Biochemist: The target is an SGNH/GDSL hydrolase family protein from Pseudoalteromonas.

Target sequence: MNKYTGLLCLSLLPTLLLGACGGSGGDGASDVDNQNSSEQNQPREGAADLVKNYIKPASLVVNSDVEHYQIAMVGNSHSSGLAPTLKHAIETMSPDKTVNVEVLGFGFTDNLIGDYEVVKRFTQPDTPWTHLIIQGQKYSQSMSKYYSTEATRQWVAMAKTHGATPILFPEHPQRGNTVEGGYVHGIHKSIAAAEPSCLAPIAKAWYGTIASRPELTLHAADGNHADSLGILLSSLVFTQIITGQSVDKGSTSIVAGVSPELQGELAQHAAQAIAEQPACPENI

Starting minibinder: SDDDDEELDEFLEFLDEYLDSLLWVLRKQGSGKAPRVKELLRWVERQMRDFQRRHRNGDSGGVDPDEEAKRIIQEFQRGMRRILNS

In silico complex, binder last:
């Protein structure tokens, strides 16, 4: 851990932003105690103890045919931005089932694996998670640093130990960047090779859509974050992976203001991306 | 030293990346907190860059560099808590 980064208390910030920050009694003192800056004075039970105690090799159960989808996400704004649309997309494609999508923590997997409250929320026995969507880091903006993949592999292994299907989420490419998507997907592919996992072909779906319909606005004005169409496209990729059903057969609009025709076209690109880059290996 | 400068540059890059995501969420929420967070980010970047320059040029105040950096980061964190809890 970088000596300056280790002085930050990041757990308080994401909890306040997600609106679900009321889950743990005594939070103020606990959050301070769980900070990276307190490596020398960590509480007796910390995130590392929870991770160590629950990470075991396990047979993965495919969770595409369950009565209730209980889906967890870990990642930054690219993950939290998907959650509401993902929930609605799954509800639309699987109307006979119930769905919950919960963002457990906001930030990078390296920080979140050390966050006691985040890891506890995932590992507590009274929430039967069916899926965990894991947004791994890509690279530093300067290209001067490669982020470790160890924490992302730990999240994958922990999901499987708890009976949740892990799905790696390589973030979509920035606007105009025709090489970034393949590179970030490759990083996540190396993670899946070391710790078998499903891997969402997000960049493949985005590049296919951009090539077919270059006039569509998938990105927000900053060229980094997804706008409503980009959010819908990525949500459709995850919906097909999670439900095991093709998304190109839905007729009900998922996003207000997006026509069923445009949604159907995005769904075709999502399905095609998965056909070209199968998301889940035979053994996870 | 060069190692300390590299760690500081990495820290500031980490802050920029983390807070870009935070600012995005705050803007989508419409809470009015994003400009205050951005101002605080600019403040901590200036403080850490000034700290870096002072360290390179010798300690003019007799303050332990590690304690000075800790104080700056703790003040940033307190400011963030005030903004987000407001």
């Amino acid at each position: 851990m970088n000596k300056y980064t280790g002085l930050l208390c990041l757990s308080l910030l994401p909890t306040l932003l997600l609106g679900a920050c009321g889950g743990s009694g005594g939070d103020g003192a606990s959050d301070v105690d769980n900070q990276n800056s307190s490596e020398q004075n960590q509480p007796r039970e910390g995130a590392a103890d929870l991770v160590k105690n629950y990470i075991k090799p396990a047979s993965l159960v495919v969770n595409s045919d369950v009565e209730h989808y209980q889906i967890a996400m870990v990642g930054n704004s690219h993950s939290s931005g998907l959650a509401p649309t993902l929930k609605h997309a799954i509800e639309t494609m699987s109307p006979d089932k119930t769905v919950n999508v919960e963002v457990l923590g906001f930030g990078f997997t390296d920080n979140l694996i050390g966050d006691y409250e985040v890891v506890k929320r995932f590992t507590q026995p009274d929430t039967p998670w069916t899926h965990l969507i894991i947004q791994g880091q890509k690279y530093s903006q300067s290209m001067s640093k490669y982020y470790s993949t160890e924490a992302t592999r730990q999240w994958v292994a922990m999901a499987k130990t708890h009976g949740a299907t892990p799905i790696l989420f390589p973030e979509h490419p920035q606007r105009g960047n025709t090489v970034e998507g393949g590179y970030v997907h490759g990083i996540h592919k190396s993670i899946a090779a070391a710790e078998p996992s499903c891997l969402a072909p997000i960049a493949k779906a985005w590049y296919g859509t951009i090539a077919s319909r270059p006039e569509l606005t998938l990105h927000a004005a900053d060229g980094n974050h997804a706008d409503s169409l980009g959010i819908l496209l990525s949500s459709l990729v995850f919906t097909q992976i999670i439900t095991g059903q093709s998304v190109d057969k839905g007729s009900t609009s998922i996003v207000a203001g997006v026509s069923p025709e445009l949604q159907g076209e995005l769904a075709q690109h999502a399905a095609q991306a998965i056909a070209e880059q199968p998301a889940c290996p035979e053994n996870i | 030293s060069d190692d300390d400068d590299e760690e500081l540059d990495e820290f500031l890059e980490f802050l920029d990346e983390y807070l870009d995501s935070l600012l995005w969420v705050l803007r989508k929420q419409g809470s009015g907190k994003a400009p205050r967070v951005k101002e605080l980010l600019r403040w901590v970047e200036r403080q850490m860059r000034d700290f870096q320059r002072r360290h390179r040029n010798g300690d003019s105040g007799g303050v332990d560099p590690d304690e000075e950096a800790k104080r700056i980061i703790q003040e940033f964190q307190r400011g963030m808590r005030r903004i987000l809890n407001s």

All structures and outcomes here are predicted rather than measured, and real binding may differ.

Does swapping in E7P and Y18T give a better binder than the starting design?

Structural biologist: No, it is predicted to be far poorer. Binder Glu7 hydrogen-bonds to target Asn2 and Lys3, while binder Tyr18 rests against target Leu10 and Phe106. The variant has no reliable pose, but proline probably disturbs the first helix, and threonine lacks tyrosine's reach.

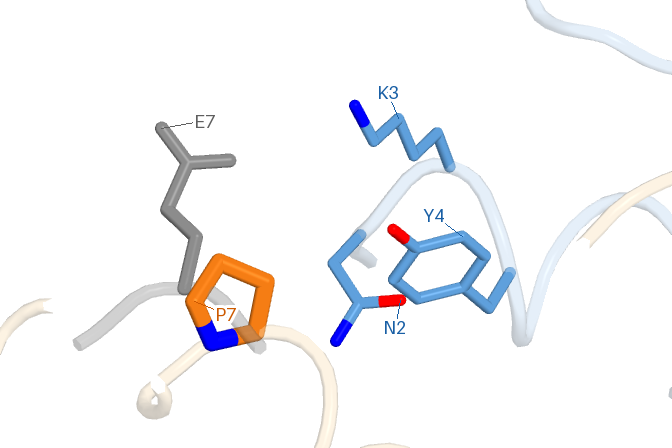
E7P beside target Asn2, Lys3 and Tyr4, with the old side chain gray, the new one orange and target residues blue. These views use one predicted model apiece and draw its polar contacts as dashes; a bond that most other predictions lack is treated as absent in the text.

Biochemist: Where does W24K with A69I stand against the current lead, still the starting design?

Structural biologist: Far behind in predicted binding, with no dependable placement. Binder Trp24 lies against target Ala220 and His225, and Ala69, in the binder's third helix, meets target Tyr4. Losing the broad ring or crowding that tyrosine could each hurt.

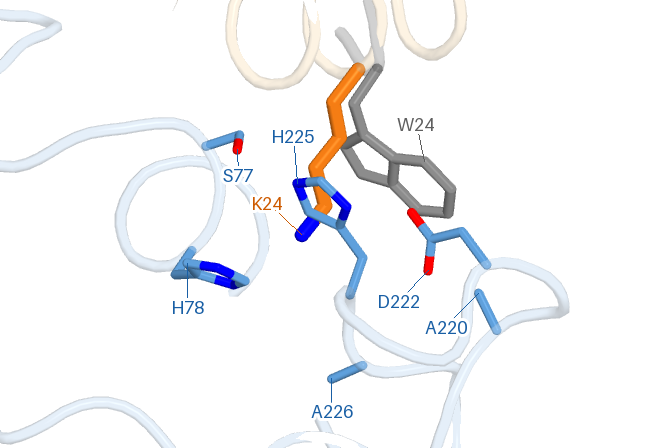
W24K overlaid on the earlier pose, near target Ala220, Asp222 and His225.

Biochemist: Is W24Q with S60D an upgrade?

Structural biologist: No, a large predicted downgrade, with an uncertain pose. Binder Ser60 sits in a loop without steady target contact, so suspicion falls on losing tryptophan's packing against target Ala220 and His225.

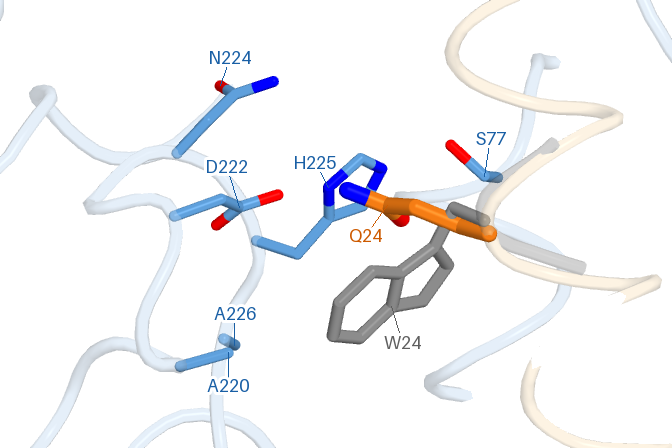
W24Q overlaid on the earlier pose, near target Ala220 and His225.

Biochemist: Would you expect E10K with D20N to destabilise the complex?

Structural biologist: No, predicted stability stays about the same, so neither swap is kept. Binder position 10 loses its salt bridge to target Lys145, and binder position 20 only grazes the target before and after. That bridge seems dispensable here.

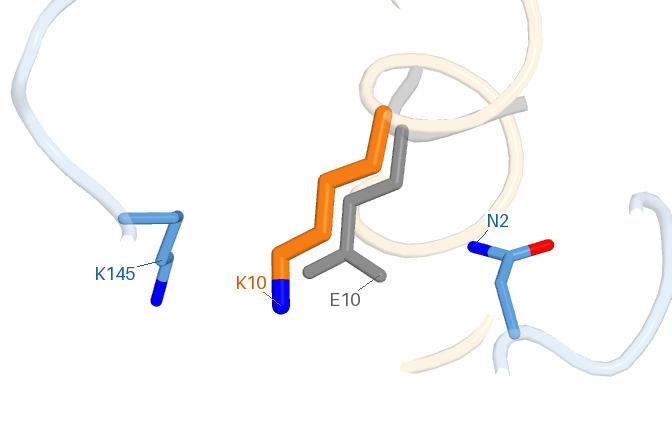
E10K with target Asn2 and Lys145.

Biochemist: Does E10D with Q77F make a better binder?

Structural biologist: No, a poorer one is predicted, without a trustworthy pose. Binder Gln77 nestles against target Leu8 and Cys9 and hydrogen-bonds to the latter's backbone. Phenylalanine's side chain cannot make that bond, though shortening binder Glu10 may also contribute.

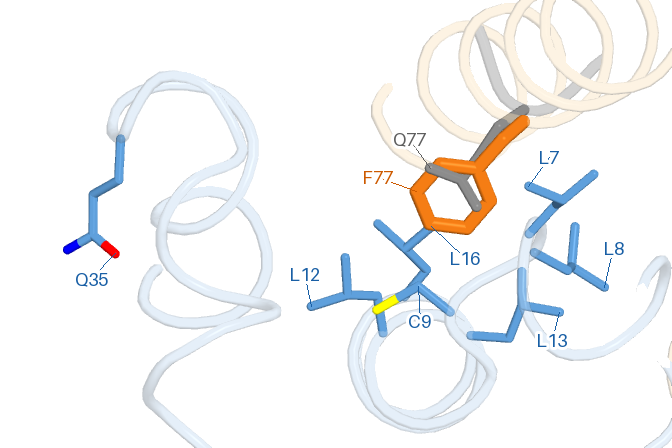
Q77F near target Leu7, Leu8 and Cys9.

Biochemist: Where does W24H with Q77L stand?

Structural biologist: Behind the current lead in predicted binding, its placement unresolved. Histidine offers target Ala220 and His225 a smaller ring, and leucine lacks the amide that bonds to target Cys9. Either could explain the drop.

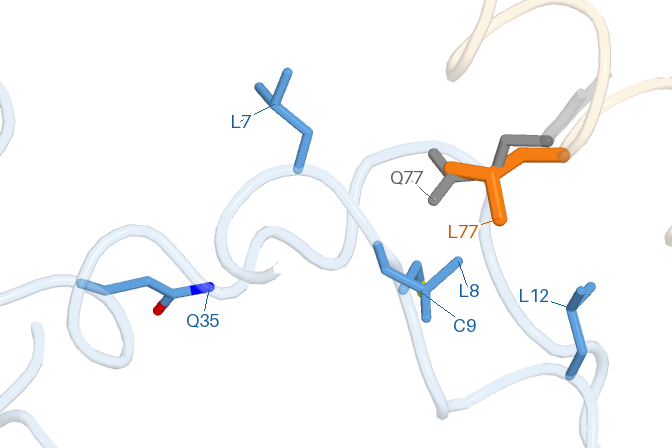
Q77L near target Leu8, Cys9 and Leu12.

Biochemist: Is I73K with Q77W an upgrade?

Structural biologist: No, a steep predicted downgrade, with no credible pose. Binder Ile73 sits among target Tyr4, Leu7 and Leu8, a greasy patch likely to disfavor a charge. Tryptophan also adds bulk where glutamine bonds to target Cys9.

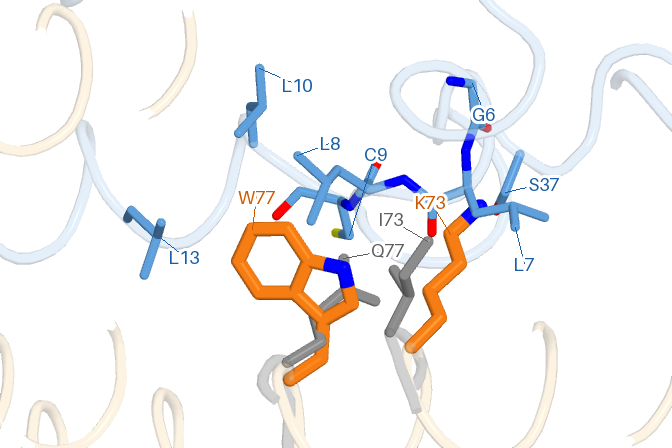
Q77W and I73K overlaid on the earlier pose, near target Leu7, Leu8 and Cys9.

Biochemist: Would L41F with D50R destabilise the complex?

Structural biologist: No, it is predicted to be stabilised, and this variant becomes the current lead. Both positions lie in the binder's second helix, without steady target contact before or after. Binder Gln29 gains packing against target Leu17, while binder Phe14 loses target Leu10. These contacts don't explain the gain.

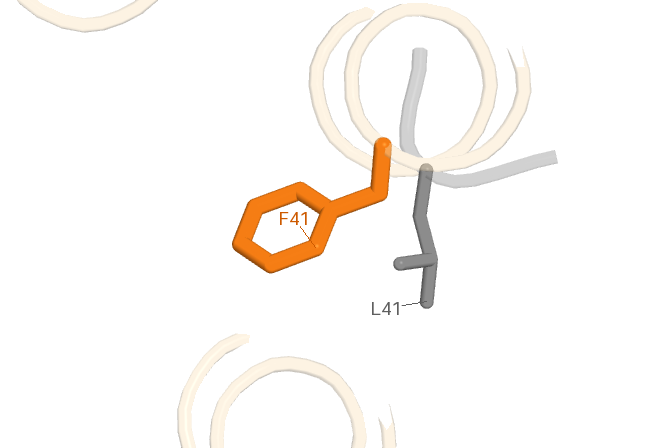
L41F, with no target residue close enough to draw.

Biochemist: Does adding E17K and V25I give a better binder?

Structural biologist: No, the prediction is far poorer, and the pose uncertain. Binder Glu17 touches target Phe108, and binder Val25 fits against target Leu17, Ser77 and Phe106. Charge reversal may be unwelcome, or isoleucine may overfill a snug site.

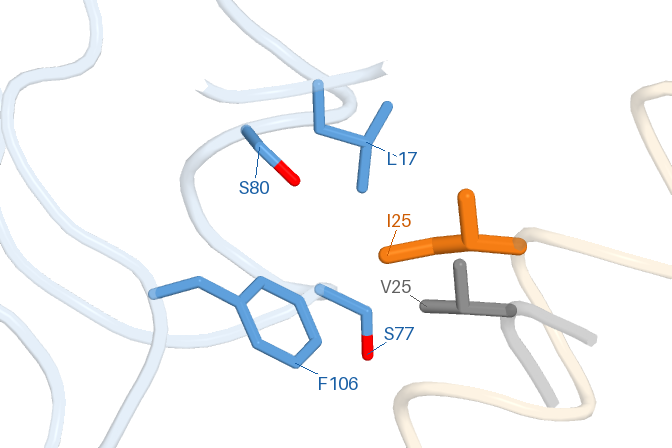
V25I among target Leu17, Ser77, Ser80 and Phe106.

Biochemist: How does L26M with R81I compare with the current lead?

Structural biologist: It falls behind in predicted binding. Binder position 81 still touches target Leu12, but binder positions 26 and 29 lose touch with target Leu17, and binder Leu22 leaves target Phe106. The first helix may sit less snugly.

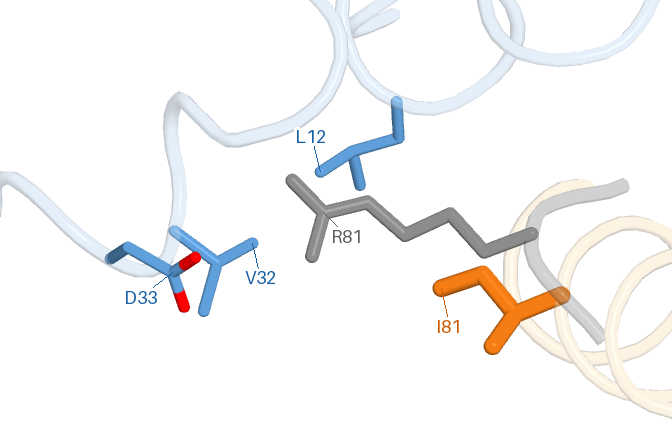
R81I near target Leu12, Val32 and Asp33.

Biochemist: Is D20E with S21V an upgrade?

Structural biologist: No, a large predicted downgrade, with no settled pose. Binder Asp20 only brushes the target, but its neighbor Ser21 hydrogen-bonds to target Ser77, tucked against Asn76 and Phe106. Trading that hydroxyl for a branched, nonpolar side chain is the likelier cause.

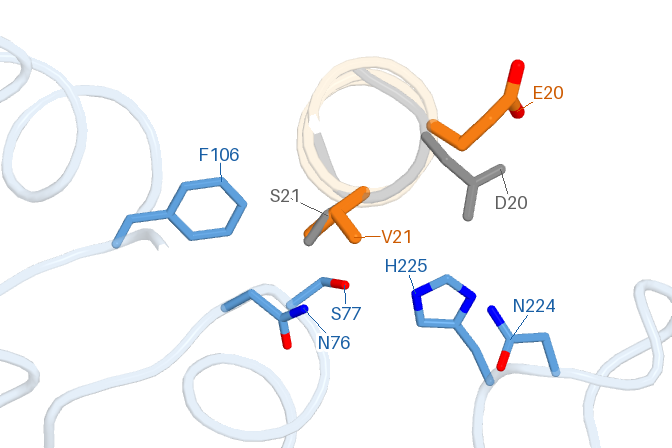
S21V and D20E overlaid on the earlier pose, near target Asn76, Ser77, Phe106 and His225.

Biochemist: Would you expect Y18V with L22N to destabilise the complex?

Structural biologist: Yes, severely, according to the prediction. Binder Tyr18 and Leu22 together cover target Leu10, Leu13, Leu17 and Phe106. The new contacts are uncertain, but small valine and polar asparagine probably cover this hydrophobic surface poorly.

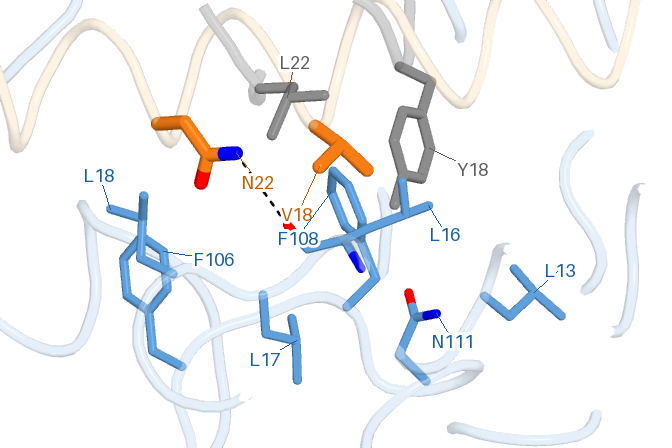
Y18V and L22N near target Leu13, Leu17 and Phe106.

Biochemist: Is the variant with E17D and E45K a better binder?

Structural biologist: Yes, it is predicted to be far better, and becomes the current lead. Where binder Glu17 leans on target Phe108, Asp17 meets target Ser140 and hydrogen-bonds to the target's Gln141 backbone and Tyr147, restoring bonds seen in the starting design. Binder Glu13 and Phe14 gain bonds to target Ser142 and Tyr147, respectively. The shorter acid may seat this loop better. Binder position 45 has no steady target contact either way, but could contribute indirectly.

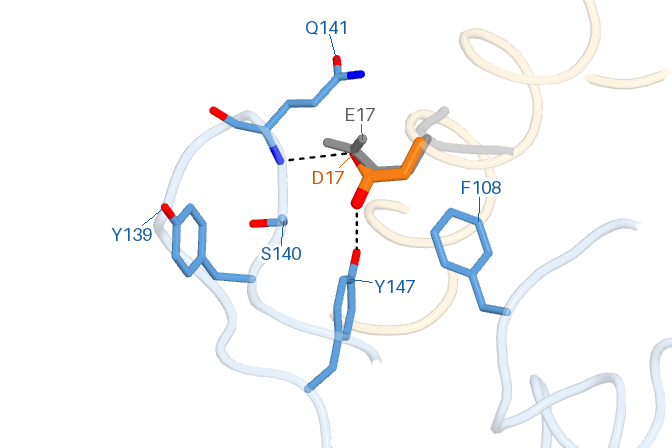
E17D with target Phe108, Ser140, Gln141 and Tyr147.

Biochemist: Where does E6A with F14Y stand against that lead?

Structural biologist: Behind it in predicted binding. Binder Tyr14 keeps phenylalanine's contacts with target Thr5, Phe108 and Tyr147 and gains a hydrogen bond to target Asp110, but loses the backbone bond to Tyr147. Binder Glu6's salt bridge to target Lys145 also disappears. The losses may outweigh the new bond.

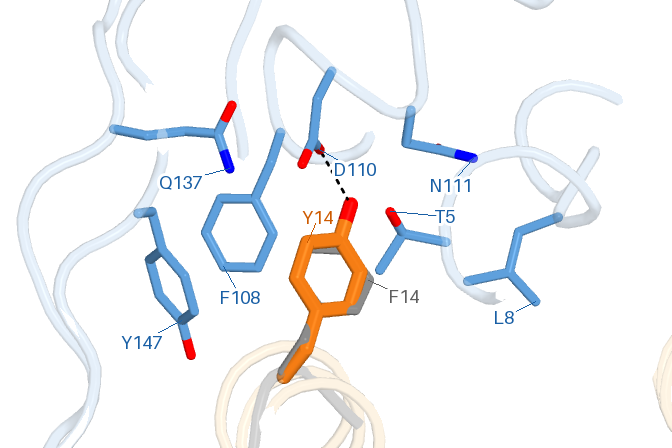
F14Y among target Thr5, Phe108, Asp110 and Tyr147.

Biochemist: Is E7R with M80L an upgrade?

Structural biologist: No, a large predicted downgrade, and the binder shifts. Its Glu7 lies along target Asn2, Lys3 and Tyr4, bonding to the first two, whereas arginine merely skims Asn2. Binder Leu80 loses methionine's contact with target Leu10. Both swaps may loosen the hold on the target's N-terminal stretch.

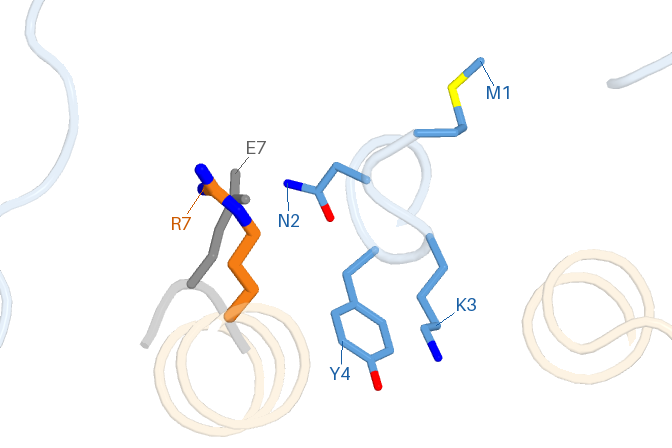
E7R beside target Met1, Asn2, Lys3 and Tyr4.

Biochemist: Would F76Y with R81H destabilise the complex?

Structural biologist: Yes, strong destabilisation is predicted, with an altered pose. Binder position 76 moves from target Leu8 to Leu12, perhaps because the added hydroxyl suits the original nonpolar site poorly. Binder His81 bonds to target Ser30's backbone, replacing arginine's glancing contacts, apparently without compensating.

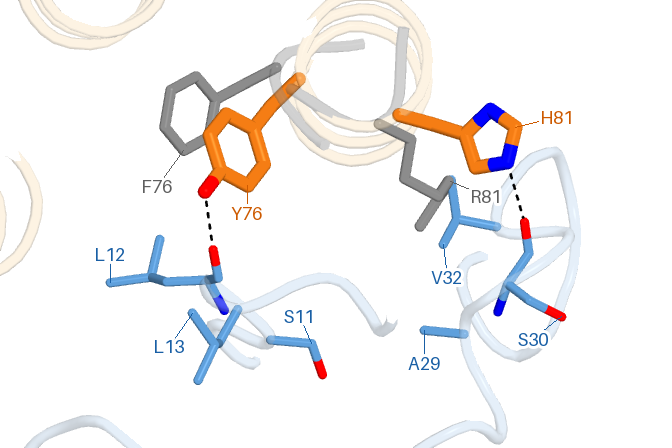
R81H and F76Y near target Leu12 and Ser30, with the old binder overlaid on the new pose.

Biochemist: Does E6N with R81K make a better binder?

Structural biologist: No, it is predicted to be poorer. Binder Lys81 settles against target Leu12, but binder Asn6 gives up the salt bridge to target Lys145. Both variants that remove Glu6 fall behind, suggesting the bridge helps, though neither isolates it.

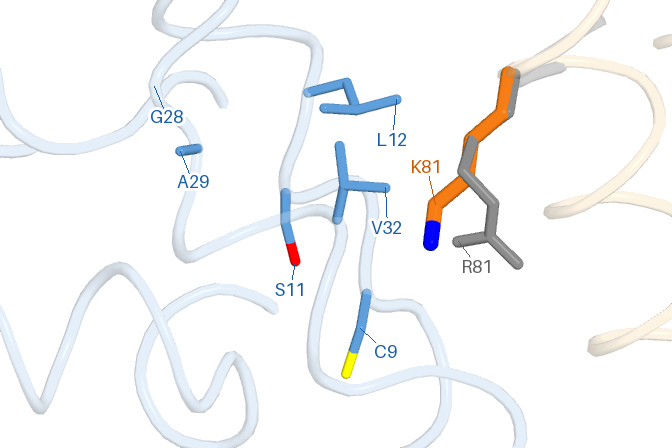
R81K near target Cys9, Leu12, Ala29 and Val32.

Biochemist: Which design comes out best overall?

Structural biologist: The one carrying E17D, L41F, E45K and D50R, predicted to bind far better than the start, with a confidently modelled interface.

Final sequence: SDDDDEELDEFLEFLDDYLDSLLWVLRKQGSGKAPRVKELFRWVKRQMRRFQRRHRNGDSGGVDPDEEAKRIIQEFQRGMRRILNS

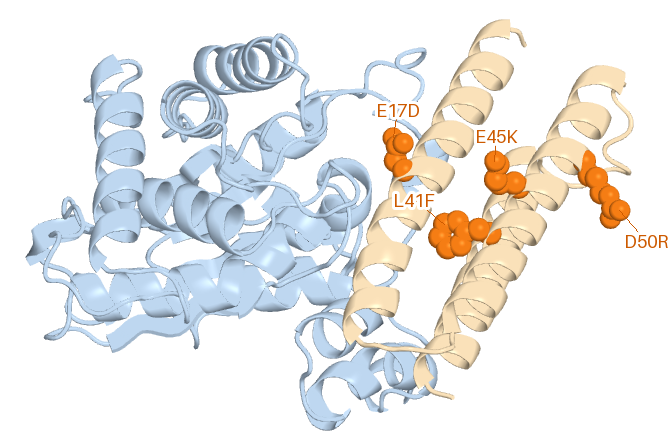
The final complex, with the target pale blue, the binder pale orange and the side chains changed from the start as orange spheres.

Biochemist: So what does this target want from a binder?

Structural biologist: The predictions favor an interface carried mainly by the binder's first and third helices, although paired swaps make individual roles tentative. Binder Phe11, Ile73 and Phe76 supply hydrophobic cover around target Tyr4 and Leu8, and binder Met80 meets target Leu10. Binder Phe14, Tyr18, Leu22 and Val25 cover target Phe106 and Phe108, while binder Trp24 offers target His225 a large ring.

For polar contacts, they favor binder glutamates at 6 and 7, a short acid at 17 facing the target's Gln141 loop, a small hydroxyl at 21 for target Ser77, and an amide at 77 for target Cys9's backbone.

They disfavor variants that put proline at binder position 7, add positive charge at 7, 17 or 73, shrink the rings at 18 or 24, add hydroxyls at 14 or 76, or trade the hydrogen bonds at 21 or 77 for hydrophobic bulk.